Engineer: The target is the regulatory protein RecX from Eubacteriales, possibly a single domain of it: MKSEADQARLYAYKLMNYRPRSKFELRWRLEGKGYQDEVVENVIKNLVRLGYIDDEGFVQYWIEKRAGKKGSHGLRQELQSKGVDRAIINKHLAELTPETELKTALALGRKKLKRSKACPDHVLAGFLQRRGFSFSVIKSVVQTLLGPGDV

The starting nanobody, numbered sequentially along its chain, is: QVQLQESGGGLVQAGGSLRLSCAASGTNLFINRMGWYRQAPGKERELVAGILYSGRTDYADSVKGRFTISRDNAKNTVYLQMNSLKPEDTAVYYCAVRAPNTTGSGEVQYYWGQGTQVTVSS

Computed backbone of the complex, before any changes:
Amino acid sequence: MKSEADQARLYAYKLMNYRPRSKFELRWRLEGKGYQDEVVENVIKNLVRLGYIDDEGFVQYWIEKRAGKKGSHGLRQELQSKGVDRAIINKHLAELTPETELKTALALGRKKLKRSKACPDHVLAGFLQRRGFSFSVIKSVVQTLLGPGDV
Amino acid sequence: QVQLQESGGGLVQAGGSLRLSCAASGTNLFINRMGWYRQAPGKERELVAGILYSGRTDYADSVKGRFTISRDNAKNTVYLQMNSLKPEDTAVYYCAVRAPNTTGSGEVQYYWGQGTQVTVSS
């Protein structure tokens, strides 16, 4: 029978094998399994030492997988919910340009209009707002896709 | 089953360059450290360079500034660019994967390639 420490370590490996995890998410999942605090912290300490916990790498992975679906504010909220340090989040989100955010919002807006029977300005704006795009980007997308010249 | 295939070794004159590659199959890439070890005759196997999925690298002091490790996560392949080669770099170079140990004692498990000979002549 495996010790509690071995069980916690193996559960952590299983979680990380599925996808990269932030330090906070992994701690939270181990705590949620009911392992003792000392056991959880020892597992986390060892995974940091081995380089398997790496919040910089986690943020890079997350943005790569999610940037086509969210605006910069939405990505920030997701990363904050994963307990990543603000400085790390700011560093990597600064690499996303307003031009890239606008292109993403336009692509998502076009998909929304394709799927919607009718899409008033406020519906498209709300859709983009829920995905964390800036007001200026949302305004640009609504004007571009639903602007007065298209009436 | 983990399989590692090295290529790119050979004979080269001092000051020359070689590029090693290693393709891995049968292993998950997210939590594996991939890298290169070397073993000269009569010596213990030693780390040369390692790289994580994130791109974070580490190097033995003896190769810093001369060797560069890189990783193509889509192909699960690691490369070692070896520049300014010296006779003391002569060794069998092994591709390695350091994976979490899921079956025994200890924190990690190593998987090794067959090795590729690198010979640097004076």

Analyst: All structures and binding outcomes here come from computation, and none is measured.

Engineer: Round one combines R33E with P100E and G106S in CDR3. The binder's Pro100 rests against target Tyr13, Gly106 grazes target Arg9, and Arg33 in CDR1 has no stable partner. What happens?

Analyst: The modelled interface deteriorates sharply, and no reliable pose emerges. Losing the rigid proline or flexible glycine may reshape CDR3, but the mutations' effects can't be separated.

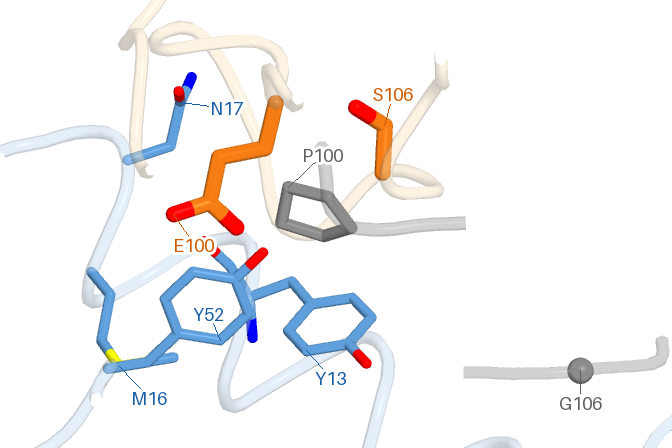
P100E and G106S are overlaid on the earlier pose near target Tyr13 and Asn17, with old side chains gray, new ones orange and target residues blue. Throughout, dashed lines are the polar contacts of just the one model drawn; the discussion ignores those that don't recur across predictions.

Engineer: What about F30Q, R56Y and A99V? Our Phe30 in CDR1 lies against target Tyr18, Arg19 and Pro20, Arg56 in CDR2 salt-bridges target Asp54, and Ala99 in CDR3 brushes target Tyr52.

Analyst: They bring a large deterioration in the modelled interface, leaving the binder's placement uncertain. Giving up both aromatic packing and a charge pair could explain it.

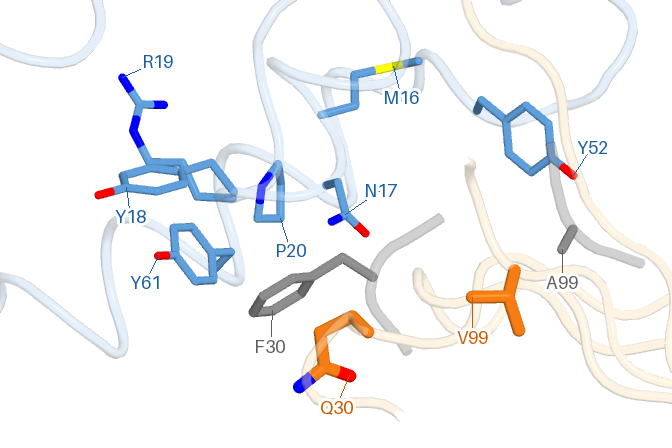
F30Q and A99V are superimposed on the earlier pose beside target Tyr18, Arg19, Pro20 and Tyr52.

Engineer: And V108P, where the CDR3 valine leans on target Leu50?

Analyst: The modelled interface deteriorates, with no dependable pose. Proline restricts the backbone, which may not suit the loop in this sequence context.

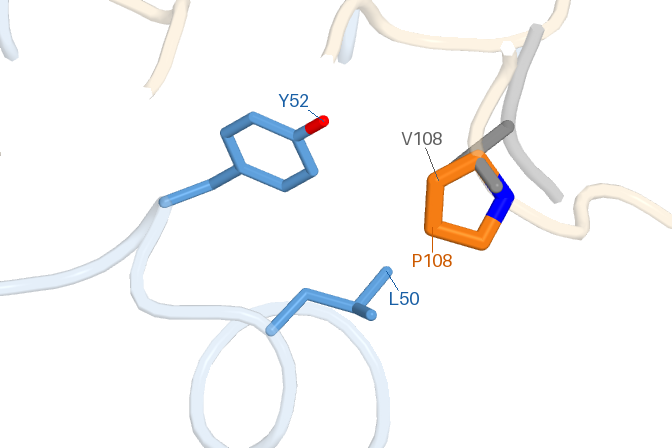
V108P is shown with target Leu50 and Tyr52.

Engineer: Next come S54Y and T102D. Our Ser54 in CDR2 skims target Asp54, Gly57 and Gln60, while Thr102 in CDR3 contacts target Leu10.

Analyst: Here the modelled interface deteriorates and its geometry is unresolved. Tyrosine might crowd its site, or aspartate might be a poor neighbour for leucine. We keep the starting design.

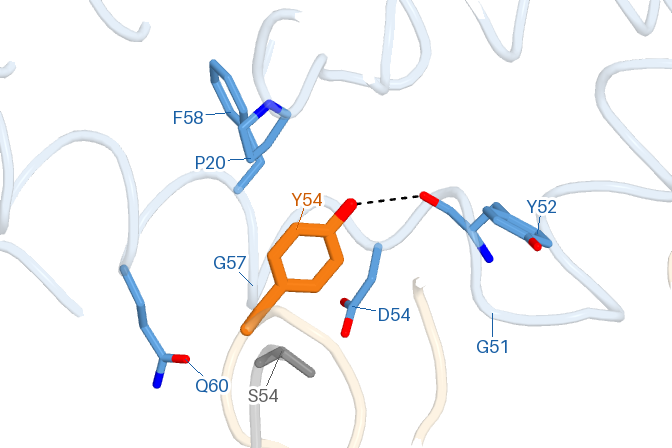
S54Y appears near target Asp54, Gly57 and Gln60.

Engineer: Suppose T102L alone replaces that threonine beside target Leu10.

Analyst: The modelled interface improves, making this the working design. Our Leu102 sits against target Tyr13, where a larger nonpolar side chain plausibly helps. Elsewhere, our Asn32 hydrogen-bonds to the backbone of target Gly51, and our Tyr53 to target Glu64. Our Phe30 loses target Tyr18 and Arg19, so the gain may reflect a broader adjustment.

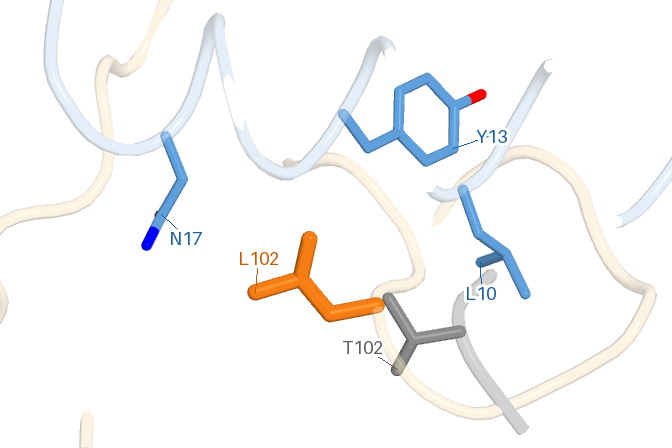
T102L is shown among target Leu10, Tyr13 and Asn17.

Engineer: How does R56K fare? In the working design, our Arg56 has no lasting target contact.

Analyst: The modelled interface deteriorates badly, with no trustworthy pose. Lysine preserves the charge, and the contacts don't explain the result.

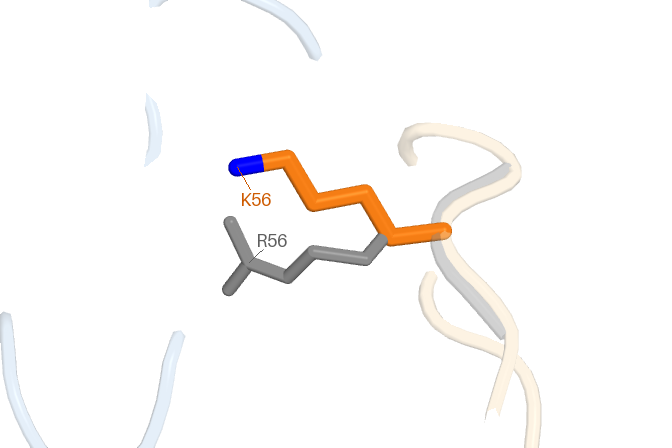
R56K is overlaid on the earlier pose, with no target residue near enough to draw.

Engineer: Consider R98H in CDR3. The arginine lies against target Leu50 and hydrogen-bonds to its backbone, while its own backbone bonds to target Tyr52.

Analyst: A steep deterioration of the modelled interface follows, and the binder finds no settled position. Histidine is shorter and usually neutral, so it probably can't reproduce arginine's reach and bonding.

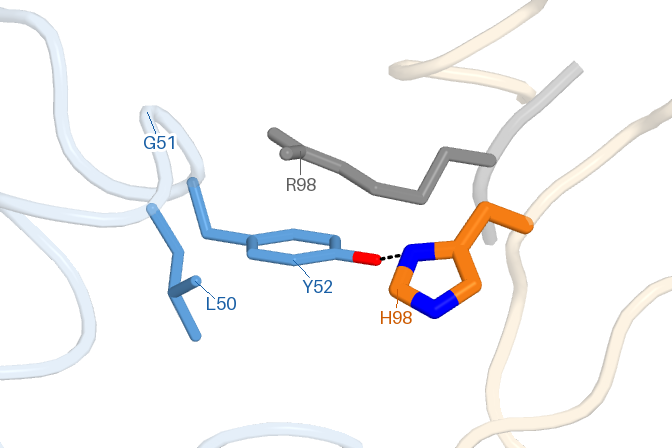
R98H is shown beside target Leu50, Gly51 and Tyr52.

Engineer: What does Y53N do? This CDR2 tyrosine nestles against target Tyr61 and hydrogen-bonds to target Glu64.

Analyst: The modelled interface deteriorates greatly, without a credible pose. Asparagine can hydrogen-bond, but likely lacks the length and ring surface to serve both partners.

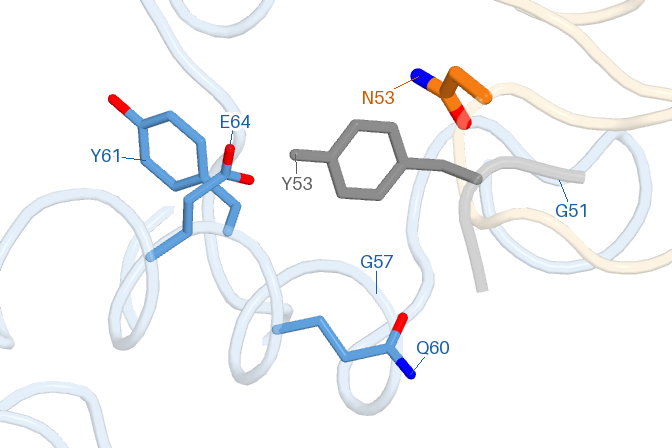
Y53N is shown with target Tyr61 and Glu64.

Engineer: Now R56K and V108P come together. Our Arg56 has no steady partner, and our Val108 contacts target Leu50.

Analyst: Together they improve the modelled interface, and both enter the working design. Our Lys56 has no regular contact and Pro108 only brushes target Tyr52. Our Phe30 regains target Tyr18 and Arg19 and adds Tyr61, although CDR3 loses some contacts with target Tyr13 and Tyr52. Each mutation hurt alone, V108P before T102L was present, so their effects appear to depend on context. Their own contacts don't explain the gain.

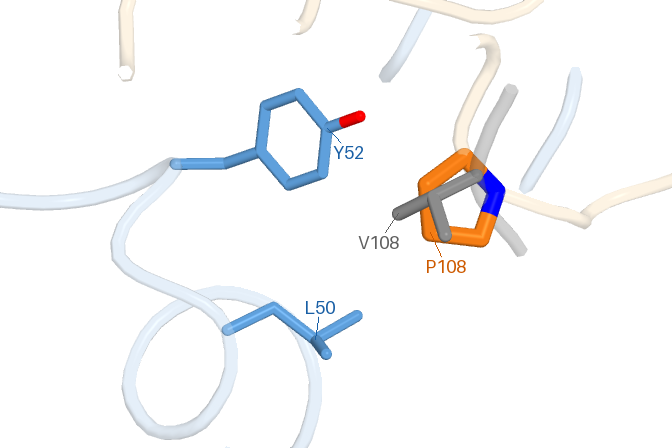
V108P is drawn next to target Leu50 and Tyr52.

Engineer: What of L52K in CDR2, where the leucine only lightly meets target Gly51 and Asp54?

Analyst: The modelled interface deteriorates severely, and no pose is convincing. Despite the nearby aspartate, lysine doesn't help; perhaps leucine supports the loop's shape.

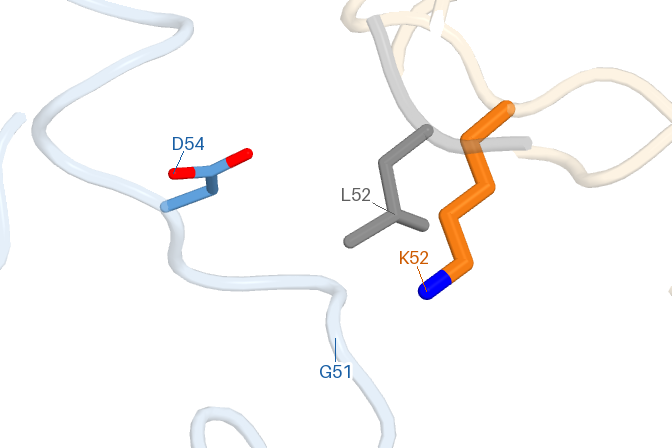
L52K is shown near target Gly51 and Asp54.

Engineer: Take L52Y with Y53Q. Our Leu52 grazes target Gly51 and Asp54, while our Tyr53 covers target Gly57 and Tyr61 and bonds to Glu64.

Analyst: Again there is a large deterioration in the modelled interface, with no clear pose. Removing our Tyr53 ring may suffice, as Y53N suggests, though extra bulk at position 52 could contribute.

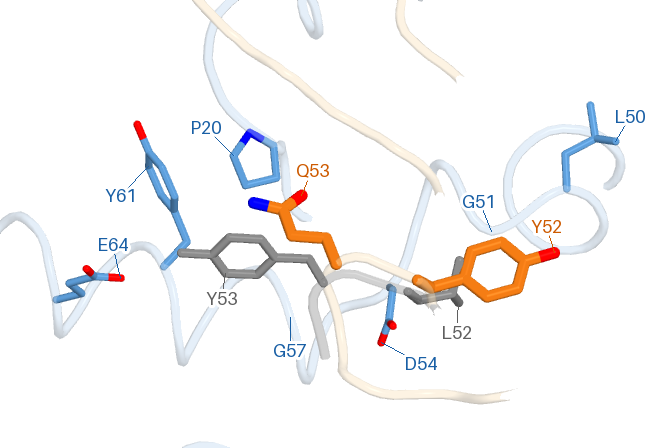
L52Y and Y53Q are superimposed on the earlier pose near target Gly51, Asp54, Tyr61 and Glu64.

Engineer: And L29I with Y53F? Our Leu29 in CDR1 touches target Asn17 and Tyr18, and our Tyr53 has those same partners, Gly57, Tyr61 and Glu64.

Analyst: The modelled interface deteriorates heavily, leaving the pose in doubt. Phenylalanine keeps the ring but lacks the hydroxyl that bonds to target Glu64. That suggests the hydroxyl matters, although isoleucine's different branching may also be responsible.

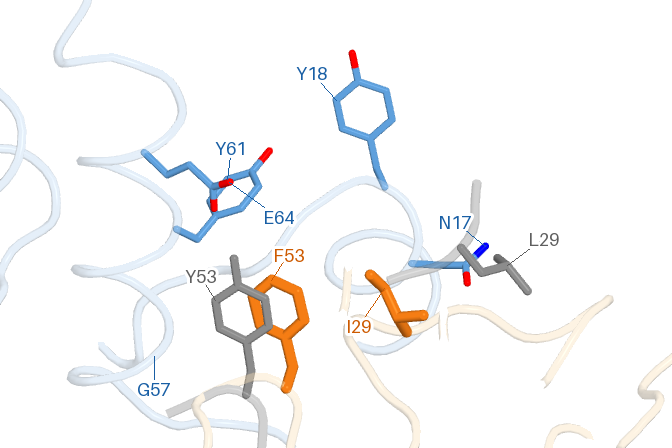
L29I and Y53F are shown with target Asn17, Tyr18, Tyr61 and Glu64.

Engineer: What follows from N28M, where the CDR1 asparagine rests on target Tyr18?

Analyst: The modelled interface deteriorates markedly, and the binder can't be placed reliably. Methionine could in principle lie against a ring, so that contact offers little explanation.

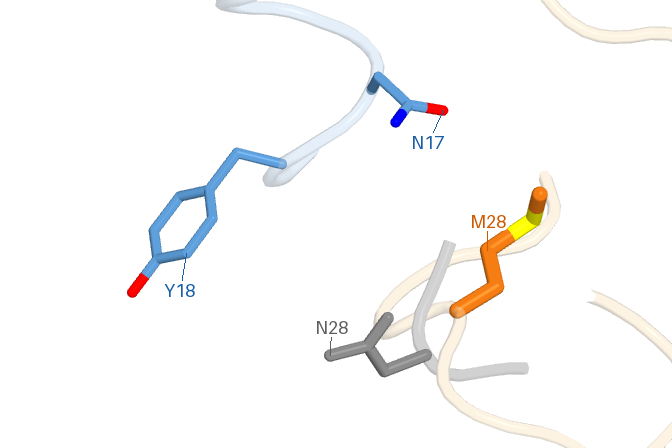
N28M appears beside target Asn17 and Tyr18.

Engineer: This round has F30Y, L102V and S105E. Our Phe30 contacts target Tyr18, Arg19, Pro20 and Tyr61, and shares a backbone hydrogen bond with target Asn17. Our Leu102 touches that asparagine too, and Ser105 in CDR3 has no stable partner.

Analyst: With these the modelled interface improves, and all three join the working design. Our Tyr30 keeps only target Pro20 and Tyr61, Val102 has no persistent contact, and Glu105 salt-bridges target Lys14. The backbones of our Asn101, Gly104 and Gly106 now hydrogen-bond to target Asn17. The charge pair and those bonds plausibly secure CDR3, but no mutation can be credited individually.

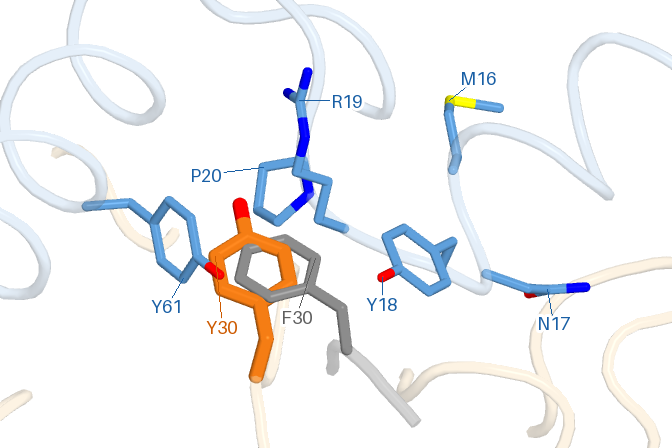
F30Y is shown among target Asn17, Tyr18, Arg19, Pro20 and Tyr61.

Engineer: How about S54A, P100T and G104D? Our Ser54 hydrogen-bonds to target Asp54 and touches Glu56. Our Pro100 lies against target Asn17, to which our Gly104 backbone bonds.

Analyst: The modelled interface deteriorates substantially, and the pose shifts. Our Ala54 keeps target Glu56 but loses the hydrogen bond, Thr100 moves to target Met16 and Tyr52, and Asp104 has no steady partner. The salt bridge to target Lys14 and our Gly106 bond to target Asn17 also vanish. Replacing proline and glycine may distort CDR3, though the missing serine hydroxyl could matter too.

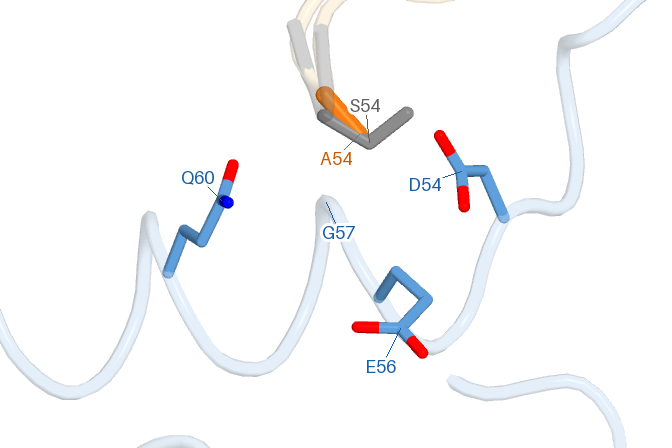
S54A is shown near target Asp54, Glu56, Gly57 and Gln60.

Engineer: Which design is best overall?

Analyst: The one from round fourteen, carrying F30Y, R56K, T102V, S105E and V108P relative to the start. Its modelled interface improves greatly on the original, though the prediction is only moderately confident: QVQLQESGGGLVQAGGSLRLSCAASGTNLYINRMGWYRQAPGKERELVAGILYSGKTDYADSVKGRFTISRDNAKNTVYLQMNSLKPEDTAVYYCAVRAPNVTGEGEPQYYWGQGTQVTVSS

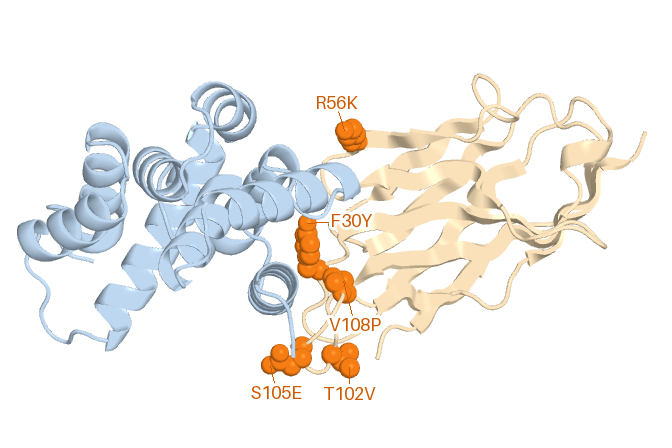
The final complex shows the target in pale blue and the binder in pale orange, with side chains that differ from the start as orange spheres.

Engineer: So what does this target want from a binder?

Analyst: The predictions favor aromatic rings around target Tyr61: our Tyr30, which also covers target Pro20, and our Tyr53, whose hydroxyl reaches target Glu64. They favor a long hydrogen-bond donor, our Arg98, for the target Leu50 backbone, and small polar side chains, our Asn32 and Ser54, for target Gly51 and Asp54.

In CDR3, the favored arrangement has our Glu105 and Glu107 pairing with target Lys14 and Arg9, our Pro108 against target Tyr13 and Tyr52, and our Pro100 and the Gly104 and Gly106 backbones gathered around target Asn17.

The predictions discourage replacing the binder's Tyr53 or Arg98, or introducing L52K or N28M. Changing its Pro100 or those glycines also looks risky, though that evidence comes from combined mutations. Lys56 and Pro108 are best kept together, since the predictions favor them only as a pair.